# Mutating a minibinder against a Cetobacterium NYN domain-containing protein

The target is an NYN domain-containing protein from Cetobacterium: MERVLVVLDYFNFQEGIIKKYGEFNYNFFLEYLSNLEEGRKLIDAYGYIKLDYYDENTKMEEINIIEANGFLIKRKINYSREDIENNFYETSIIIEILKTVKELNIEIVVFLTRNTIYYPLFKYLRDIGIRVEIASIENFENEKLNGISQGIISVDEFLMEKEV

The starting minibinder is: MKELTFEEKQEIRAERNKVTNPLIEEILKLAAEYVKYVKDPADDFLNDVYSNLHPGVLSDEELEKFVEELKERIEYYKKKLEEAQ

Structure prediction before any mutation:
Amino acid sequence: MERVLVVLDYFNFQEGIIKKYGEFNYNFFLEYLSNLEEGRKLIDAYGYIKLDYYDENTKMEEINIIEANGFLIKRKINYSREDIENNFYETSIIIEILKTVKELNIEIVVFLTRNTIYYPLFKYLRDIGIRVEIASIENFENEKLNGISQGIISVDEFLMEKEV
Amino acid sequence: MKELTFEEKQEIRAERNKVTNPLIEEILKLAAEYVKYVKDPADDFLNDVYSNLHPGVLSDEELEKFVEELKERIEYYKKKLEEAQ
């Protein structure tokens, strides 16, 4: 059984969802990913939430949604404007995923993101023999990430299957 | 020891969240207010609060202590601002 980790950069991915569809059932999508191919085992799903030091919004509604859908919530806090400008949120994710794939013996990572900053992570994971897949939204793709990904999972196809 | 399945992890998280989420929500609201007074997002107390908001890290009693300490700190700064006027 190939060991799968799902990684969600929530606000980055949700932005594309809102622009095209308005809503999205993350639990059904996790189930879809678990059944997409035989011989895979979903080990965990991480839901990353960015908290900025100046933001009065606690993001608690979003956190509750992601937790209710089975993600392990990963709060990453920007402690200053400098942290935001230096992409502390994204670099913390990169480092954590690199550690996690080794610790959990992950063989496949499925990314729910549209942010090009993860390109070096995608390349490195491939270079060390970890399969990289991306969930993609038609007309809101990240072509650079898609181009280096070894599999592209259509959000659009997932949503069509649910509407019948 | 056998590794938990994803479904078992989901069930554990769901059950824990029923108990801890109201406390975590209150802590996050108080922390956002406290940041307005402390002016330093690298404050040691804020770092401690945010580091412990994962389910299973702190007991509900320990989370309640964070709620009370945040309230005390906010009231302290409110009083200091009133005295400066």
């Amino acid at each position: 059984m190939e060991r799968v980790l799902v990684v969600l950069d929530y606000f980055n991915f949700q932005e594309g969802i809102i622009k095209k569809y308005g809503e999205f059932n993350y639990n059904f999508f996790l189930e879809y990913l678990s059944n997409l191919e035989e011989g895979r085992k979903l080990i965990d799903a991480y839901g990353y939430i960015k908290l900025d030091y100046y933001d009065e919004n606690t993001k608690m509604e979003e956190i509750n949604i992601i937790e209710a859908n089975g993600f392990l919530i990963k709060r990453k806090i920007n402690y200053s404007r400098e942290d935001i400008e230096n992409n502390f949120y994204e670099t913390s994710i990169i480092i954590e995923i690199l550690k996690t794939v080794k610790e959990l013996n992950i063989e496949i990572v499925v990314f729910l993101t549209r942010n090009t900053i993860y390109y070096p992570l995608f390349k490195y994971l491939r270079d060390i023999g970890i399969r990289v897949e991306i969930a993609s939204i038609e007309n809101f793709e990240n072509e650079k990430l898609n181009g280096i990904s070894q599999g592209i999972i259509s959000v659009d196809e997932f949503l069509m299957e649910k509407e019948v | 020891m056998k590794e938990l399945t994803f479904e078992e992890k989901q069930e554990i998280r769901a059950e824990r969240n029923k108990v801890t989420n109201p406390l975590i929500e209150e802590i996050l609201k108080l922390a956002a207010e406290y940041v307005k007074y402390v002016k330093d997002p690298a404050d040691d107390f804020l770092n401690d609060v945010y580091s412990n908001l994962h389910p299973g890290v702190l007991s509900d009693e320990e989370l309640e202590k964070f709620v009370e300490e945040l309230k005390e700190r906010i009231e302290y700064y409110k009083k200091k601002l009133e005295e400066a006027q």

All structures and effects described here are computed by a structural model, plausible but untested by measurement.

1. What happens when the binder's Asn17 goes to Tyr, Glu25 to Met and Leu53 to Tyr? Predicted affinity falls. In the starting design, Asn17 and Glu25 in helix 1 rest against the target's Glu67 and Met60, while loop residue Leu53 grazes its Arg75. The mutant has no reliable placement, so we cannot tell which mutation is responsible.

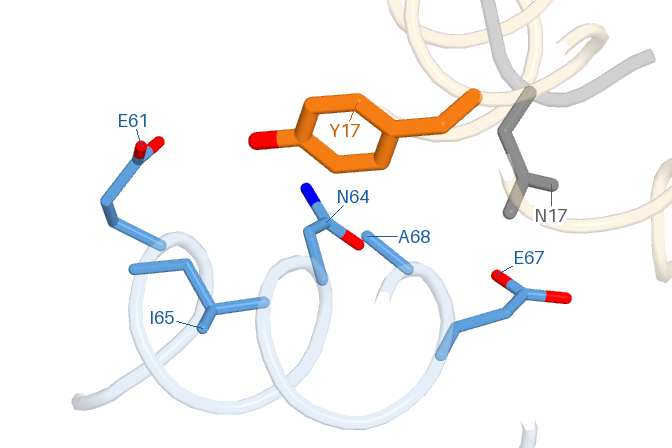
Asn17 to Tyr near the target's Asn64, Glu67 and Ala68, with the old side chain gray, the new one orange and target residues blue. Only one of the repeated predictions is pictured each time, with dashes for its possible hydrogen bonds; the text goes by what most predictions agree on, which may be fewer bonds.

2. How about Glu3 to Trp in the opening loop, with Lys9 to Ile and Arg13 to Tyr in helix 1? Predicted affinity falls sharply, and the model cannot dock the mutant with confidence. Glu3 and Arg13 originally form salt bridges with the target's Arg3 and Asp44, and Lys9 hydrogen-bonds to its Ile43 backbone. Uncharged replacements probably cannot sustain this polar network.

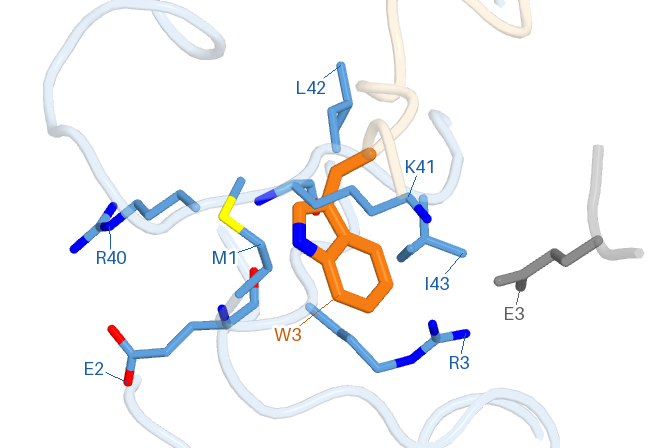
Glu3 to Trp, overlaid on the earlier pose near the target's Arg3 and Lys41.

3. Can helix 1 take Phe6 to Tyr, Arg13 to Leu and Asn21 to Asp? The result is a large fall in predicted affinity and an uncertain pose. Tyr adds a hydroxyl to a ring that nestles against the target's Leu30, Leu42, Asp44 and Ala45. Leu cannot keep the salt bridge, and Asp brings negative charge to a position that hydrogen-bonds to the target's Glu67. Any of these could hurt.

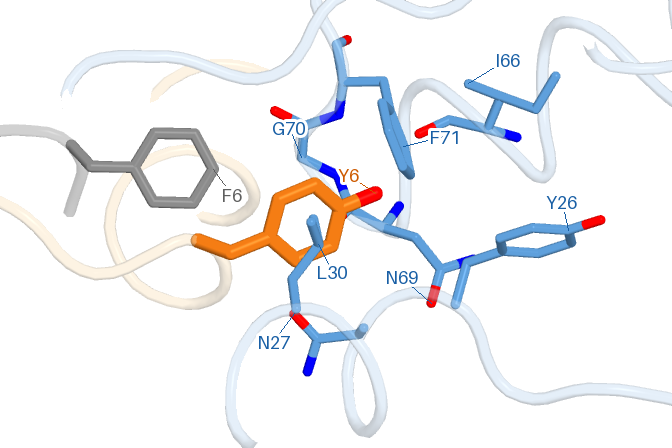
Phe6 to Tyr, overlaid on the earlier pose near the target's Leu30, Gly70 and Phe71.

4. What does Ala32 to Ser do alone? Predicted affinity falls. Ala32, in helix 1, lies against the target's Glu56, and the mutant finds no dependable pose. Ser is more polar and less helix-friendly than Ala, which may matter at a close contact.

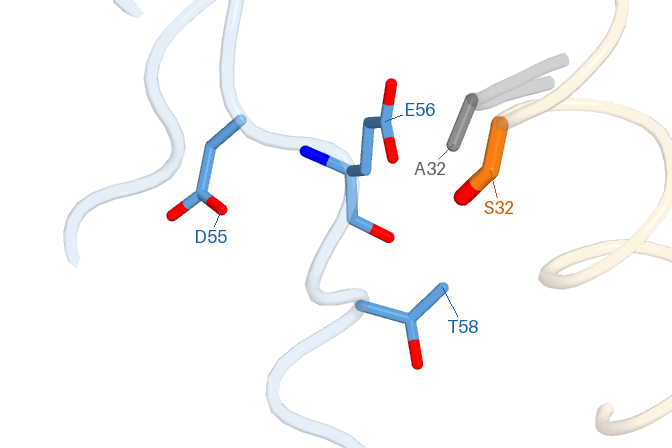
Ala32 to Ser, overlaid on the earlier pose beside the target's Asp55, Glu56 and Thr58.

5. And Gln10 to Met, Arg13 to Ser and Ile24 to Leu, all in helix 1? This mutant's predicted affinity falls steeply. The original residues touch the target's Gly70, Asp44 and Leu72, and Arg75, respectively. With no trustworthy new pose, the loss of Arg13's charge is a recurring suspect but unproven.

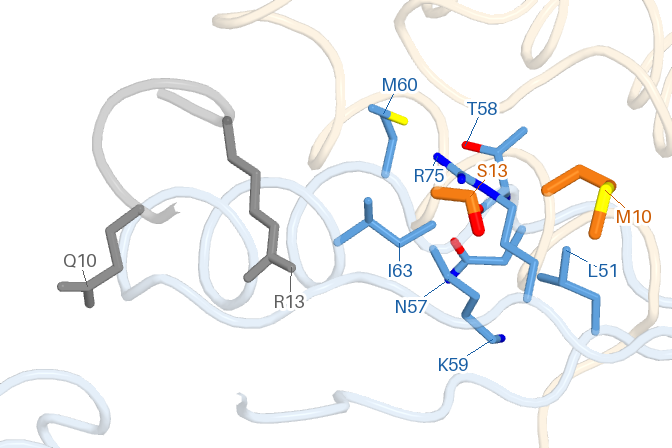
Arg13 to Ser and Gln10 to Met, overlaid on the earlier pose, with the target's Thr58, Met60, Ile63 and Arg75 drawn.

6. Is there room for Phe6 to Arg by itself? Predicted affinity falls, leaving the binding geometry unresolved. Although the target's Asp44 is close, the patch formed by its Leu30, Leu42 and Ala45 is hydrophobic, and likely suits a phenyl ring better than a flexible, charged chain.

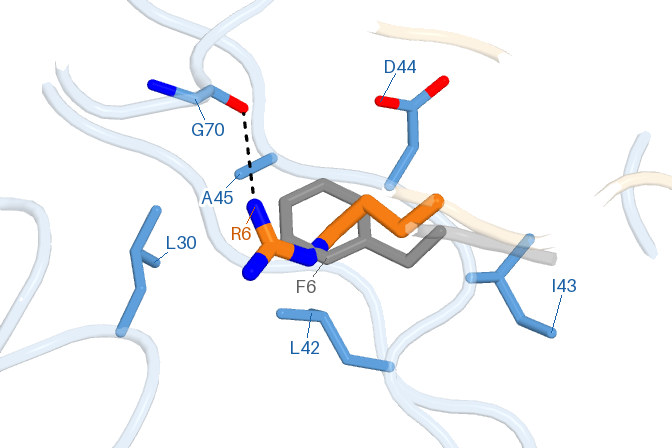
Phe6 to Arg among the target's Leu30, Leu42, Asp44 and Ala45.

7. What if helix 1 gets Phe6 to Trp, Ile24 to Ser and Lys29 to Met? A large fall in predicted affinity follows, with no settled pose. Trp enlarges the ring on the hydrophobic patch, Ser shrinks the side chain against the target's Arg75, and Met removes a charge beside its Thr58. Their effects cannot be separated.

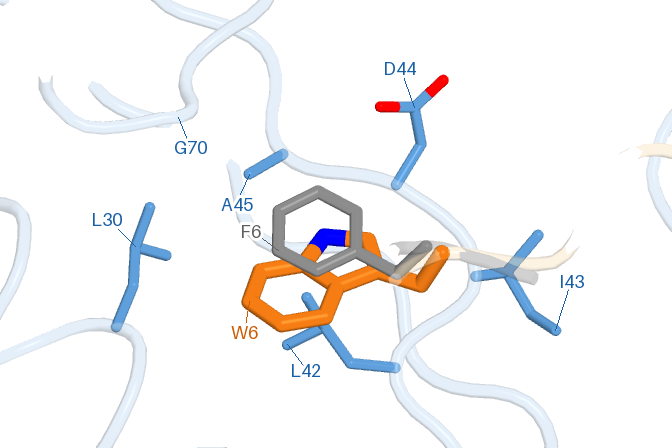
Phe6 to Trp beside the target's Leu30, Leu42 and Ala45.

8. Does Glu33 to Lys, late in helix 1, make a difference? Predicted affinity rises sharply. Glu33 has no lasting target contact, whereas Lys33 leans on the target's Glu56. Reversing the charge plausibly turns repulsion into attraction, though no salt bridge appears. The binder also gains hydrogen bonds from Gln10 to the target's Gly70 backbone, Asn21 to its Arg75 and Glu25 to its Thr58. This mutant becomes the current lead.

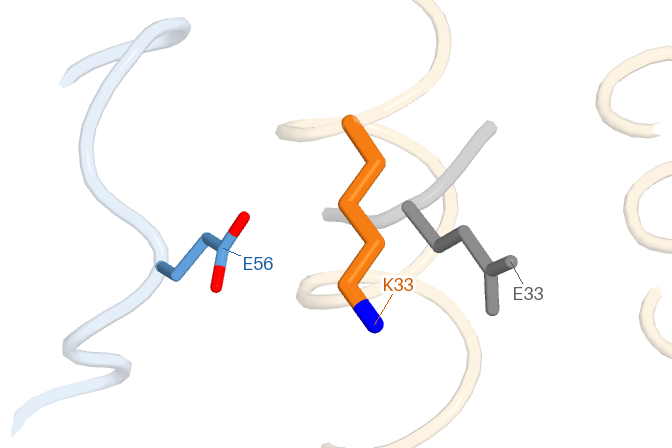
Glu33 to Lys beside the target's Glu56, with the old binder overlaid on the new pose.

9. How does the current lead respond to Phe6 to Trp, Ala32 to Val and, in the loop, Leu53 to Met? Predicted affinity falls. Trp6 keeps the target's Leu30 and Leu42 and hydrogen-bonds to its Gly70 backbone, but leaves Asp44 and Ala45. Val32 gives up the target's Glu56, and Met53 only brushes its Leu72. The binder's Asn17, Asn21 and Ile24 lose contacts too, suggesting that added bulk unseats the middle of helix 1.

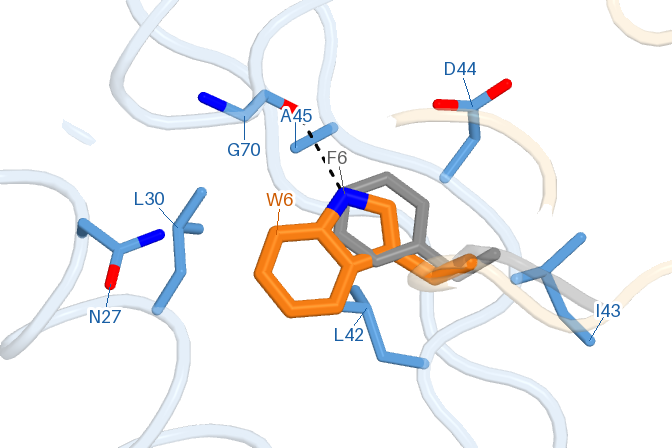
Phe6 to Trp near the target's Leu30, Leu42 and Gly70.

10. What comes of Glu3 to Asp, Leu28 to Asn and Leu53 to Phe? Predicted affinity falls, and the binder docks differently. Asp3 lacks Glu3's salt bridges to the target's Arg3 and Lys41. In helix 1, Leu28 covers the target's Thr58 and Ile77, but Asn28 instead hydrogen-bonds to the backbone of its Asn146 and Ser149, while Phe53's backbone bonds to its Arg131. A shorter acid and lost hydrophobic packing may both weaken the original pose.

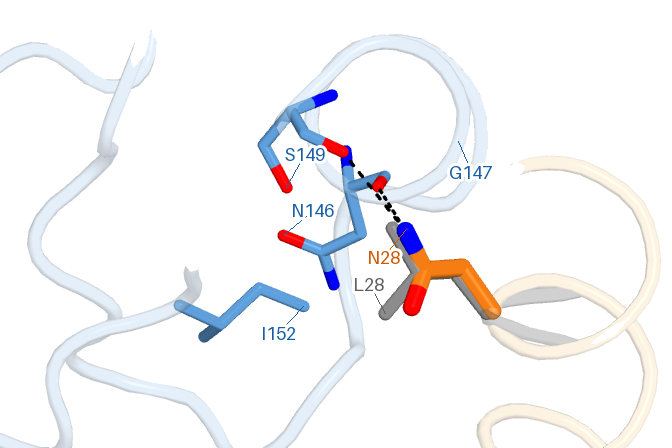
Leu28 to Asn near the target's Asn146 and Ser149, with the old binder overlaid on the new pose.

11. What about Ala14 to Lys in helix 1, plus Leu53 to Ile and His54 to Asn in the loop? Predicted affinity rises. Unlike His54, Asn54 engages the target, hydrogen-bonding to its Asp44 and resting on its Leu72. Ile53 skims that same leucine, and Lys14, like Ala14, lightly touches the target's Glu67, now with a complementary charge. Asn54 makes the most visible gain, but is not tested alone. All three mutations join the current lead.

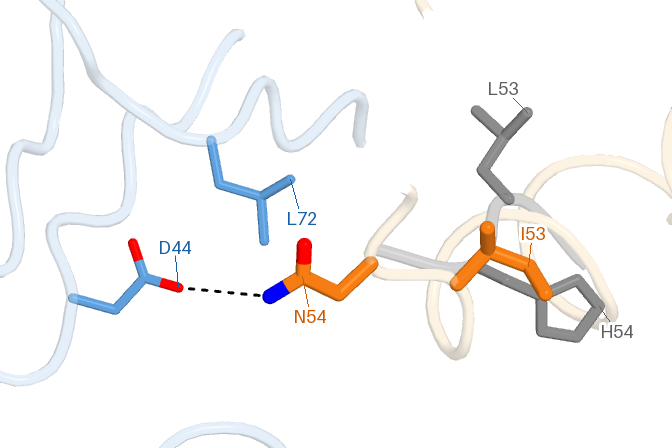
His54 to Asn and Leu53 to Ile near the target's Asp44 and Leu72, with the old binder overlaid on the new pose.

12. Suppose Phe6 goes to Ile, Leu28 to Arg and, in helix 2, Leu46 to Phe? Predicted affinity falls a long way as the binder moves to another surface. Ile6 trades the hydrophobic patch for the target's Asn105 and Glu107, Arg28 leaves its Thr58 for the region around Ser149, and Phe46 leaves its Ile77 for Asn139 and Phe140. The original side chains probably help specify the site.

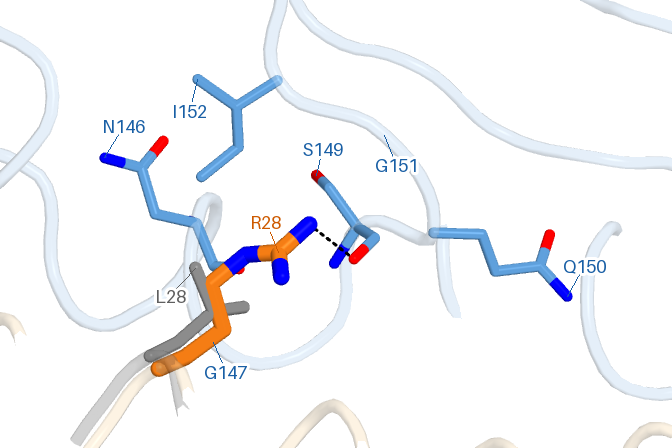
Leu28 to Arg near the target's Gly147, Ser149 and Ile152, with the old binder overlaid on the new pose.

13. Where do Val35 to Ala in helix 1, and Asp44 to Tyr and Tyr50 to Ile in helix 2, take the design? Predicted affinity rises. Ala35 retains Val35's contacts with the target's Tyr53 and Tyr54. The binder's Tyr44 reaches the target's Tyr53 as well as the Tyr79 that its predecessor touched. Ile50 loses the target's Arg75, and Asn54's hydrogen bond disappears. Aromatic packing may outweigh those losses, though credit belongs to the set, which carries into the current lead.

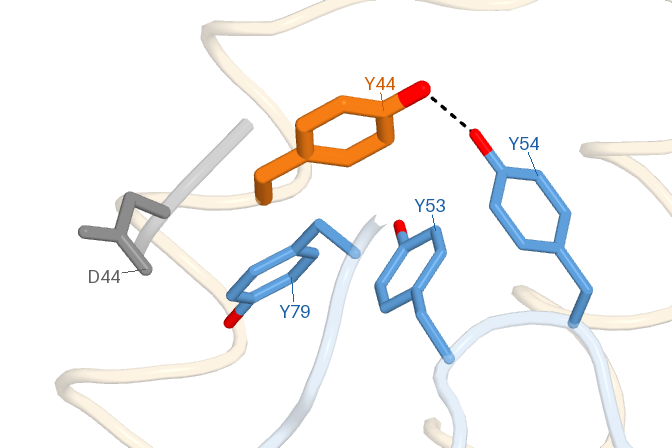
Asp44 to Tyr among the target's Tyr53, Tyr54 and Tyr79.

14. What follows from Glu3 to Asn, with Arg13 to Met and Pro22 to Arg in helix 1? Predicted affinity falls heavily and the pose slides. The salt bridges from positions 3 and 13 vanish, Met13 merely grazes the target's Asn69, and Arg22 loses Pro22's faint contact with its Met60. Even the unchanged Phe6 lets go of the target's Leu30, Leu42 and Asp44, suggesting that the charged pairs help hold the ring in place.

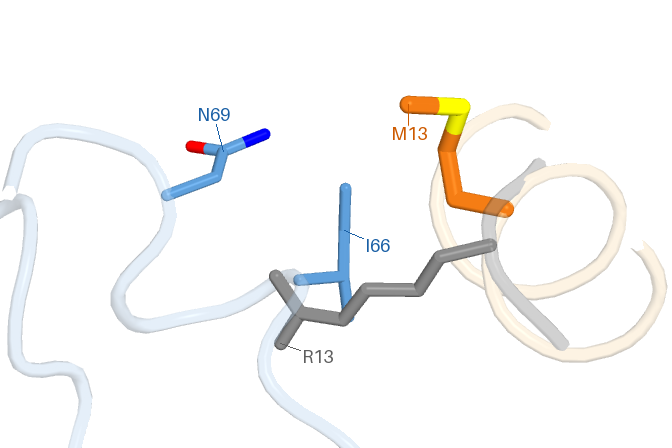
Arg13 to Met near the target's Ile66 and Asn69, with the old binder overlaid on the new pose.

15. How do Lys29 to Tyr and Ala32 to Thr in helix 1 fare with Asp48 to Leu in helix 2? There is a steep fall in predicted affinity. Tyr29 loses light contacts with the target's Glu56 and Thr58, and Thr32 swaps its Tyr54 and Glu56 for Tyr53. Leu48 stays peripheral, near the target's Arg75 and Ile77. The binder's Lys33 also loses the target's Glu56, so a larger residue at 32 may be prying this end away.

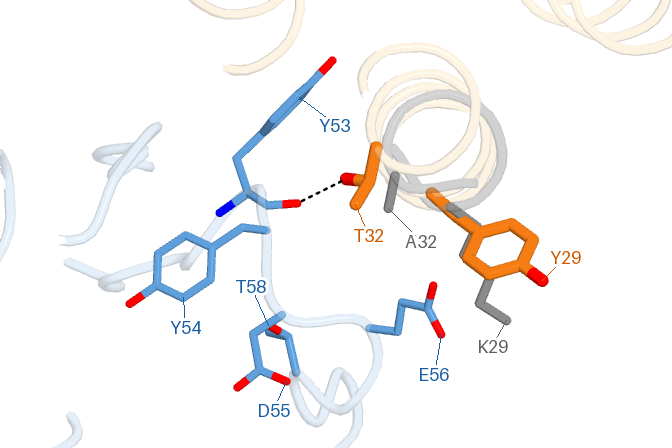
Ala32 to Thr and Lys29 to Tyr near the target's Tyr53, Tyr54, Glu56 and Thr58.

16. What of Phe6 to Trp, Arg13 to Glu and Glu25 to Gln in helix 1? Predicted affinity falls sharply, and no credible pose emerges. Glu13 would face the target's Asp44 with a like charge, a probable cost. Trp6 again enlarges the ring, and Gln25 neutralizes the side chain against the target's Met60.

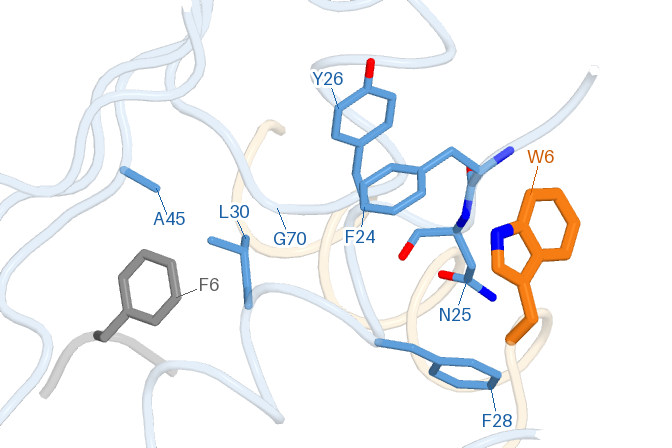
Phe6 to Trp, overlaid on the earlier pose near the target's Tyr26, Leu30 and Ala45.

The best design is mutant 13, which also carries the mutations of mutants 8 and 11. Its modelled interface is confident, and its predicted affinity is far above the starting design's: MKELTFEEKQEIRKERNKVTNPLIEEILKLAAKYAKYVKDPADYFLNDVISNINPGVLSDEELEKFVEELKERIEYYKKKLEEAQ

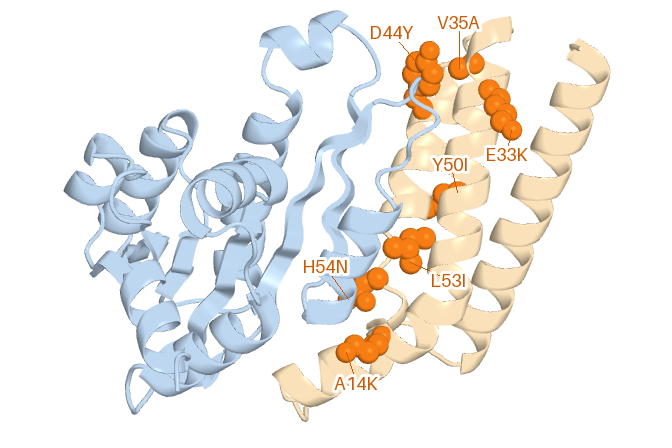
The final complex, with the target pale blue, the binder pale orange and side chains that differ from the start as orange spheres.

For this target, the predictions favor a helix held at both ends. At one end, the binder's Phe6 covers the target's Leu30, Leu42 and Ala45, flanked by Glu3 pairing with its Arg3 and Lys41, and Arg13 with its Asp44. Between the ends, the binder's Lys9, Gln10 and Asn21 supply hydrogen bonds. At the other end, the target's Glu56 suits positive charge at binder positions 33 and 36, and its tyrosines accommodate small alanines at 31, 32 and 35 and an aromatic ring at 44. The binder's Lys14 and Asn54 add contacts with the target's Glu67 and Leu72.

The predictions argue against an acid at binder position 33 and against replacing Phe6 or Ala32, each supported by a single mutation. Mutants that alter Glu3, Arg13, Leu28 or Lys29 also lose predicted affinity, though always with other mutations present.